A minibinder against a putative pterin-4-alpha-carbinolamine dehydratase

The surface covered by the binder takes in a helix near the start of the target chain, the loop that follows it and a neighboring stretch of beta sheet. It mixes acidic side chains with aromatic and aliphatic ones. The target is a putative pterin-4-alpha-carbinolamine dehydratase from Flavobacteriaceae, possibly a single domain of the protein, and the binder is a minibinder of 91 residues. Every structure and outcome described here is computed, and none rests on a binding measurement.

Target sequence: MTLLTQDAIEKKLLRFPDWEYYENAIHVEFEFDNFKDCFSAMSRIAFECEAQNHHPNWTNVYNILTISLSTHSANGVTEKDFKLAEAIETIVEVQE

Starting design: GLLADIEEVLDNPNSSQMFELADKAELDAAVAVLKSRGVTLDLPEDLDNPKRFVQLVEVDGKAVVVRIRRNPMDPKQFILVLSVIDLDDND

Predicted structure:
Amino acid sequence: MTLLTQDAIEKKLLRFPDWEYYENAIHVEFEFDNFKDCFSAMSRIAFECEAQNHHPNWTNVYNILTISLSTHSANGVTEKDFKLAEAIETIVEVQE
Amino acid sequence: GLLADIEEVLDNPNSSQMFELADKAELDAAVAVLKSRGVTLDLPEDLDNPKRFVQLVEVDGKAVVVRIRRNPMDPKQFILVLSVIDLDDND
């Protein structure tokens, strides 16, 4: 588990154009068509978080889901955060 | 305030910060401060197309990555994220 430098984070974010780095975490906002779609995505993301044993700081307001990822034990952003971010993007992209 | 905080991030290599901008006037003011520091942005007239603006500008041995978007919870507001990376090719 290796703490990523800001330069490394920004290079990785080229593959994650909707994600931003600030406040020692990577962040994304997703806007769904409605609350049900947002909640469904959250439920599927929650199962993936358990599978990876890695969990976000997140907030949901109606159809908006805000997610922040960092690795507390490393005091910053690591490969684990990007692994979860990749899974989240896949879940949101194939949302039914 | 906002403008001084923007200047602080620009002067602090390997820093990043998110700014909530209340309206277009605050966005225009932020862009003007960036321009005064050599960070000139090619902003589209319609920030909803594309939904996210991203530009990298090299200035004074730094790479300044600028991200601008609307706040989906209050579309009159904008989100500005500045990320400043120290480059190895400083003079």

The target's helix presents Gln6, Asp7, Glu10 and Leu13, and its loop Pro17, Asp18 and Trp19. Its strands supply Glu20, Tyr21, Tyr22, Glu29, Phe30, Glu31, Val61 and Ile64. The binder meets them with its own strands and loops. Each round makes one or more replacements in the working design, the best binder so far, and compares the variant with it.

Round 1. With P75K, in a binder loop, predicted binding is improved. The proline has no lasting contact with the target, whereas the lysine forms a salt bridge with the target's Glu31. A long, positively charged side chain appears to bring an unused carboxylate within reach. The binder's Arg52 loses its salt bridge to the target's Glu20 in this model, but the balance is favorable and Lys75 enters the working design.

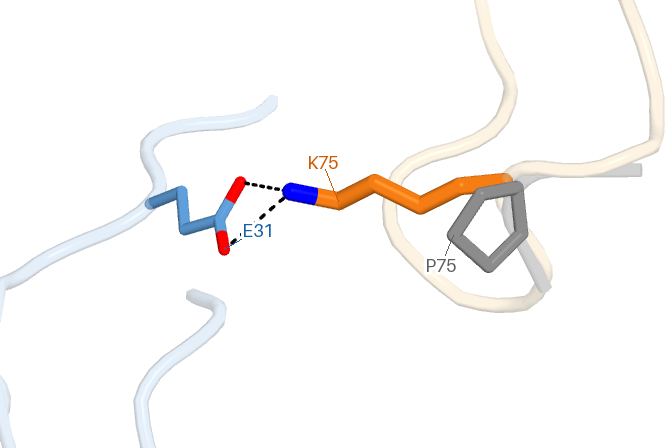
P75K beside the target's Glu31, with the old side chain in gray, the new one in orange and target residues in blue. Only one of the repeated predictions is pictured each time, with dashes for its possible hydrogen bonds; the description keeps to bonds found in a majority of the models.

Round 2. R69K, on the binder's third strand, makes predicted binding much weaker. Arg69 lies against the target's Glu20 and forms salt bridges with both Glu20 and Glu29. With lysine, the complex can no longer be modelled with confidence, so no new contacts can be described. Since the charge is conserved, the likely difference is geometric: arginine's broad guanidinium group can span neighboring carboxylates more readily than lysine's single amino group. Arg69 stays.

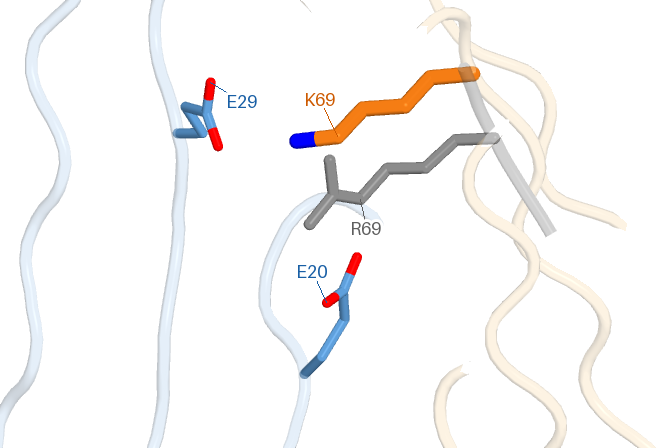
Position 69 in R69K, shown with the target's Glu20 and Glu29.

Round 3. M18K on the first strand and V54I on the second are made together, and the pair is computed to be favorable. The binder's Lys18 rests on the target's Tyr22 as the methionine does, which is reasonable for a side chain with a long hydrocarbon stem. At position 54, neither valine nor isoleucine is in steady contact with the target. Added positive charge may suit this acidic surface, but the contacts do not explain the gain, and it cannot be assigned to either replacement. Both are carried forward.

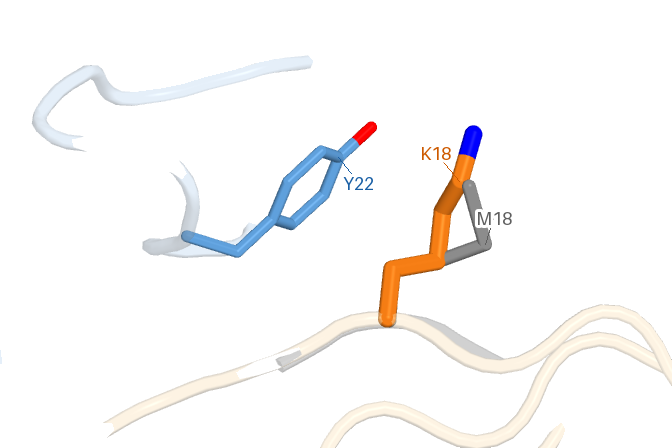
M18K next to the target's Tyr22.

Round 4. R52H, in a binder loop, is predicted to be helpful. In the current working design, Arg52 lies against the target's Asp18 and makes salt bridges with it and, once again, with Glu20. Histidine gives up the salt bridges but keeps the packing on Asp18 and hydrogen bonds to it. The binder's Ile54 also comes to rest on the target's Pro17. The compact ring may let this part of the binder sit more snugly against the target's loop, offsetting the lost charge pairing. His52 is adopted.

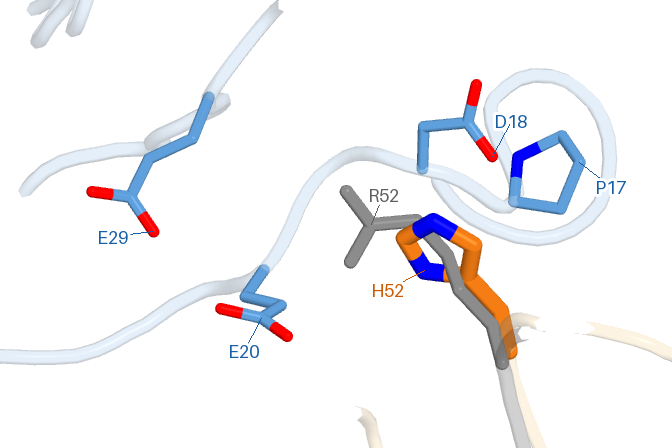
R52H with the target's Pro17, Asp18, Glu20 and Glu29.

Round 5. Predicted binding is stronger with P72L, in the same binder loop as Lys75. Proline packs against the target's Glu29, and leucine keeps that contact while extending to the target's Ile64. The branched nonpolar side chain probably covers more of the hydrophobic patch where the binder's Met73 already meets the target's Val61 and Ile64. Leu72 joins the working design.

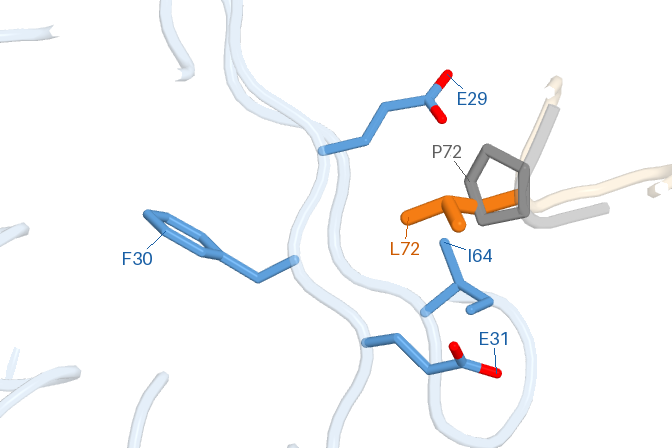
P72L among the target's Glu29, Phe30, Glu31 and Ile64.

Round 6. Q17H on the first strand and V84F on the fourth, made together, greatly reduce predicted binding. The binder's Gln17 only grazes the target's Tyr22, and histidine has no persistent contact. Position 84 keeps its backbone hydrogen bond to the target's Gln6, but the adjacent binder residue, Ile85, no longer packs on Gln6. The bulky phenylalanine may disturb how this strand lies against the helix, although the round cannot separate the two replacements. Neither is kept.

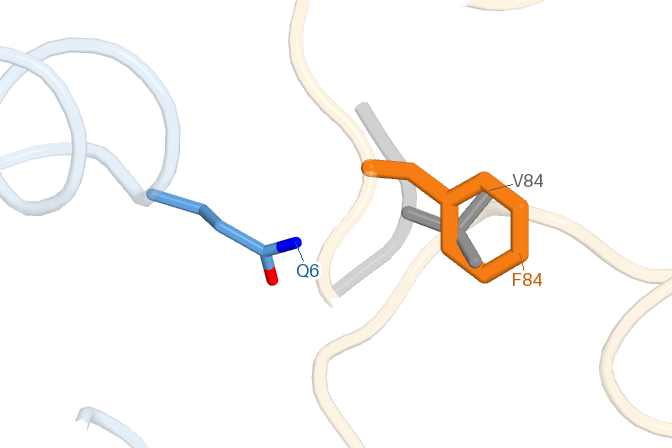
V84F near the target's Gln6.

Round 7. R69Y is computed to be highly unfavorable. The arginine's packing on the target's Glu20 and its salt bridges to Glu20 and Glu29 give way to a complex with no reliable placement of the binder. Tyrosine is large and can donate a hydrogen bond, but it is neutral and rigid. Taken with the lysine result, this suggests that the site needs both the charge and the shape of arginine, which is retained.

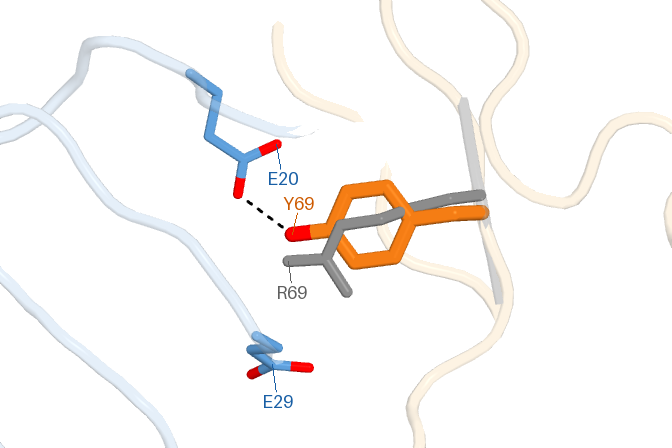
R69Y in relation to the target's Glu20 and Glu29.

Round 8. K18G leaves predicted binding much weaker. The binder's Lys18 lies against the target's Tyr22, while glycine scarcely reaches it. Methionine and lysine both provide a long chain to cover the aromatic ring, and that cover is probably what is missed. Glycine may also loosen the binder's first strand, since it is a poor former of beta structure. The working design keeps Lys18.

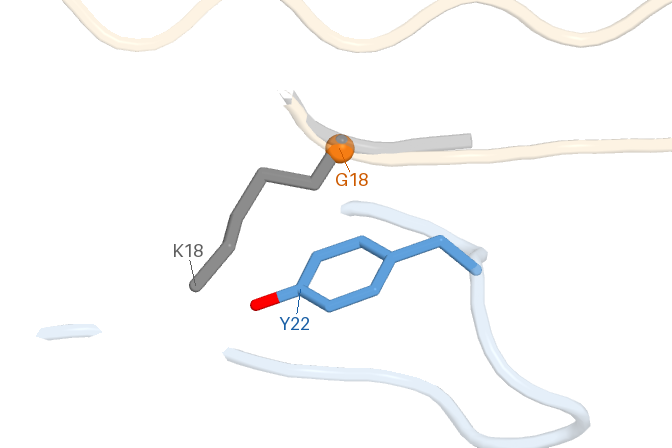
K18G alongside the target's Tyr22.

Round 9. Predicted binding is reduced by L72S. The binder's leucine packs on the target's Glu29 and Ile64. Serine still touches Ile64, but exchanges the packing on Glu29 for a hydrogen bond. A small hydroxyl group, which must compete with water for its partner, seems a poor return for the nonpolar surface given up. This agrees with the gain on going from proline to leucine, and Leu72 remains.

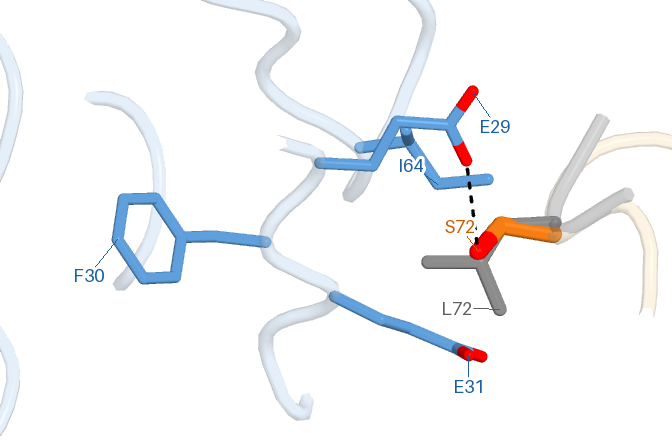
L72S with the target's Glu29, Phe30, Glu31 and Ile64.

Round 10. S83A, on the fourth strand, is predicted to be harmful. The binder's Ser83 hydrogen bonds to Gln6 and Glu10 on the target's helix and also packs on Glu10. Alanine makes only glancing contact with either. The side chains differ by just a hydroxyl group, so the loss is most simply attributed to that group and its polar partners. Ser83 is left in place.

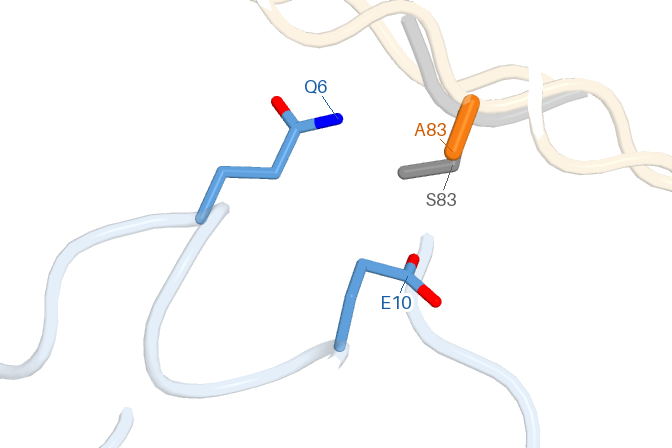
S83A facing the target's Gln6 and Glu10.

Round 11. With H52Y, predicted binding is weaker. Tyrosine packs on the target's Pro17 as well as Asp18, but lacks the hydrogen bond that histidine makes to Asp18. Broader packing evidently does not make up the difference. Of arginine, histidine and tyrosine, the preferred residue is the one that combines compact size with a polar contact to the aspartate, and both features may matter. His52 stays.

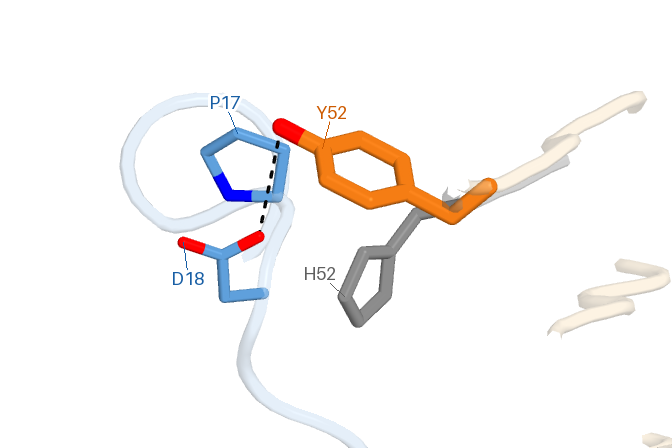
H52Y beside the target's Pro17 and Asp18.

Round 12. V81N, on the fourth strand, causes a large reduction in predicted binding. The binder's valine packs on the target's Glu20 and Tyr22. Asparagine keeps the Glu20 contact and hydrogen bonds to the backbone of the target's Tyr21, but no longer packs on Tyr22. The binder's Arg67 also gains contact with the target's Leu13. These additions apparently cannot replace a nonpolar, strand-favoring side chain seated against the aromatic ring. The replacement is discarded.

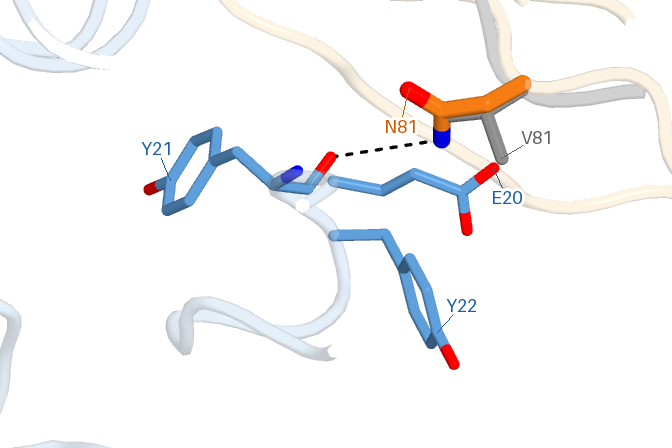
V81N with the target's Glu20, Tyr21 and Tyr22.

Round 13. I85E, further along the same strand, is predicted to be very harmful. The binder's isoleucine lies across Gln6, Asp7 and Glu10 of the target's helix. Glutamate still packs on Gln6 and Asp7 and adds a hydrogen bond to the Asp7 backbone, but it loses Glu10 and brings its negative charge close to that of Asp7. The binder's Arg67 also stops packing on the target's Glu20. Repulsion and poorer packing probably both contribute, and Ile85 is retained.

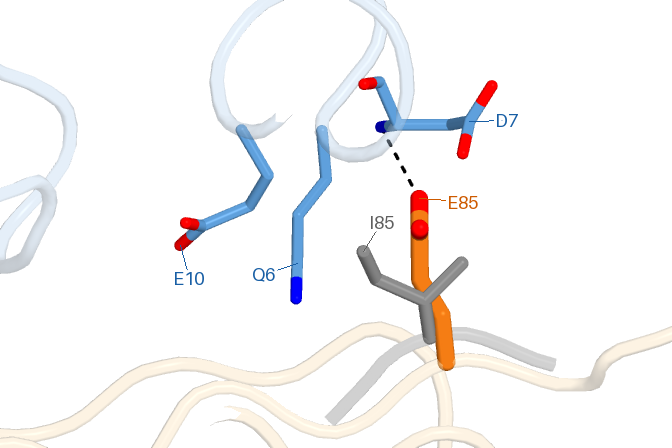
I85E against the target's Gln6, Asp7 and Glu10.

Round 14. V65I, on the third strand, leaves predicted binding essentially unchanged. Valine and isoleucine both pack on the target's Glu10. Each is nonpolar and beta-branched, and the extra carbon appears to fit without finding a new partner. With no clear gain, the working design keeps Val65.

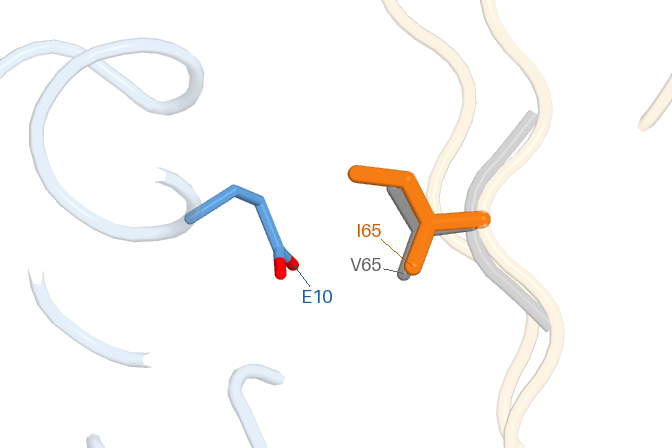
V65I next to the target's Glu10.

Round 15. Predicted binding is far weaker with R69D. In place of the arginine that pairs with the target's Glu20 and Glu29, the binder has a short acidic side chain, and its position on the target becomes uncertain. Repulsion from the glutamates is plausible. Lysine and tyrosine also fare very poorly without being acidic, however, so losing the guanidinium group may be explanation enough. Arg69 is kept.

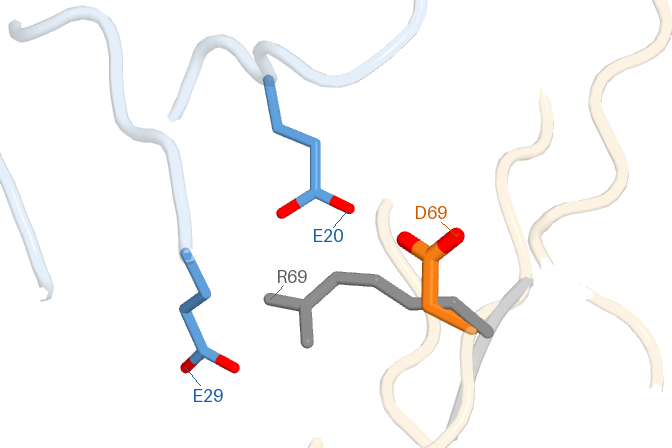
R69D overlaid on the pose of the working design, with the target's Glu20 and Glu29.

Round 16. Q17F is predicted to be harmless, though it brings no clear benefit. Like the binder's glutamine, phenylalanine just brushes the target's Tyr22, so the new ring finds no substantial packing. This tolerance casts some suspicion on V84F in round 6, but histidine is never tried alone here and the question stays open. Gln17 remains.

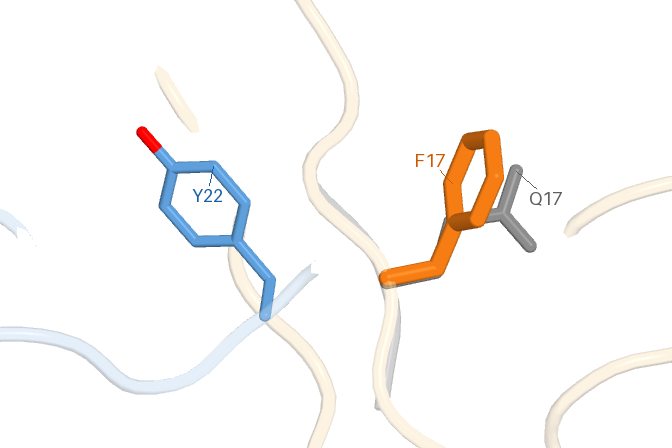
Q17F near the target's Tyr22.

Round 17. R67Q, on the third strand, is computed to be strongly unfavorable. The binder's Arg67 forms a salt bridge with the target's Glu10, hydrogen bonds to the backbone of its Pro17 and Trp19, and packs on its Glu20. With glutamine, no trustworthy model of the complex emerges. The shorter, neutral amide presumably cannot link the target's helix, loop and strand as arginine does. The replacement is not adopted.

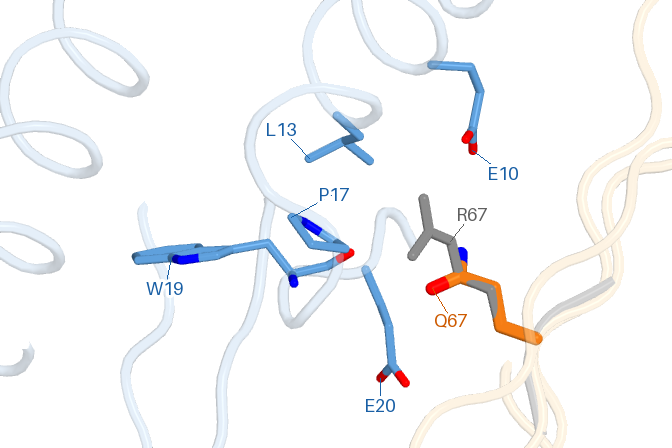
R67Q overlaid on the pose of the working design, with the target's Glu10, Leu13, Pro17, Trp19 and Glu20.

The best design overall is the one reached in round 5, carrying M18K, R52H, V54I, P72L and P75K. Its predicted binding is much stronger than that of the starting design, and its interface is modelled with confidence.

Final design: GLLADIEEVLDNPNSSQKFELADKAELDAAVAVLKSRGVTLDLPEDLDNPKHFIQLVEVDGKAVVVRIRRNLMDKKQFILVLSVIDLDDND

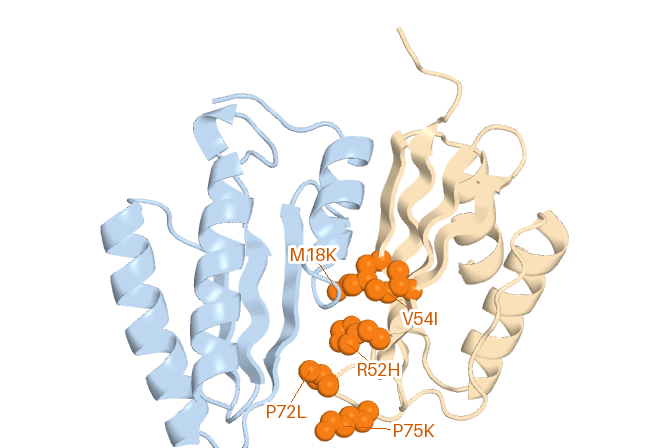
The whole final complex, with the target in pale blue, the binder in pale orange and the side chains that differ from the start as orange spheres.

For this target, the predictions favor a binder that sets arginines against the acidic center of the site. The binder's Arg69 pairs with the target's Glu20 and Glu29, and its Arg67 engages Glu10 and the backbone of the target's loop. Every replacement tried at these positions carries a large predicted cost, even lysine at 69. Around them, the favored polar residues on the binder are Lys75 opposite Glu31, the compact His52 at Asp18, and Ser83 with its hydroxyl toward Gln6 and Glu10.

The predictions also favor hydrocarbon cover for the rest of the surface. The binder's Val81 and a long side chain at position 18 rest on the target's Tyr22, Leu72 extends the patch that Met73 makes at Ile64, and Ile85 lies along the helix. Binder positions 17 and 65 tolerate phenylalanine and isoleucine, respectively, without clear gain. The modelled results argue against an acidic residue at 69 or 85, glycine at 18, alanine at 83, tyrosine at 52 and the combination of Q17H with V84F. They also argue against trading good nonpolar packing for a hydrogen bond, which lowers predicted binding at binder positions 72, 81 and 85.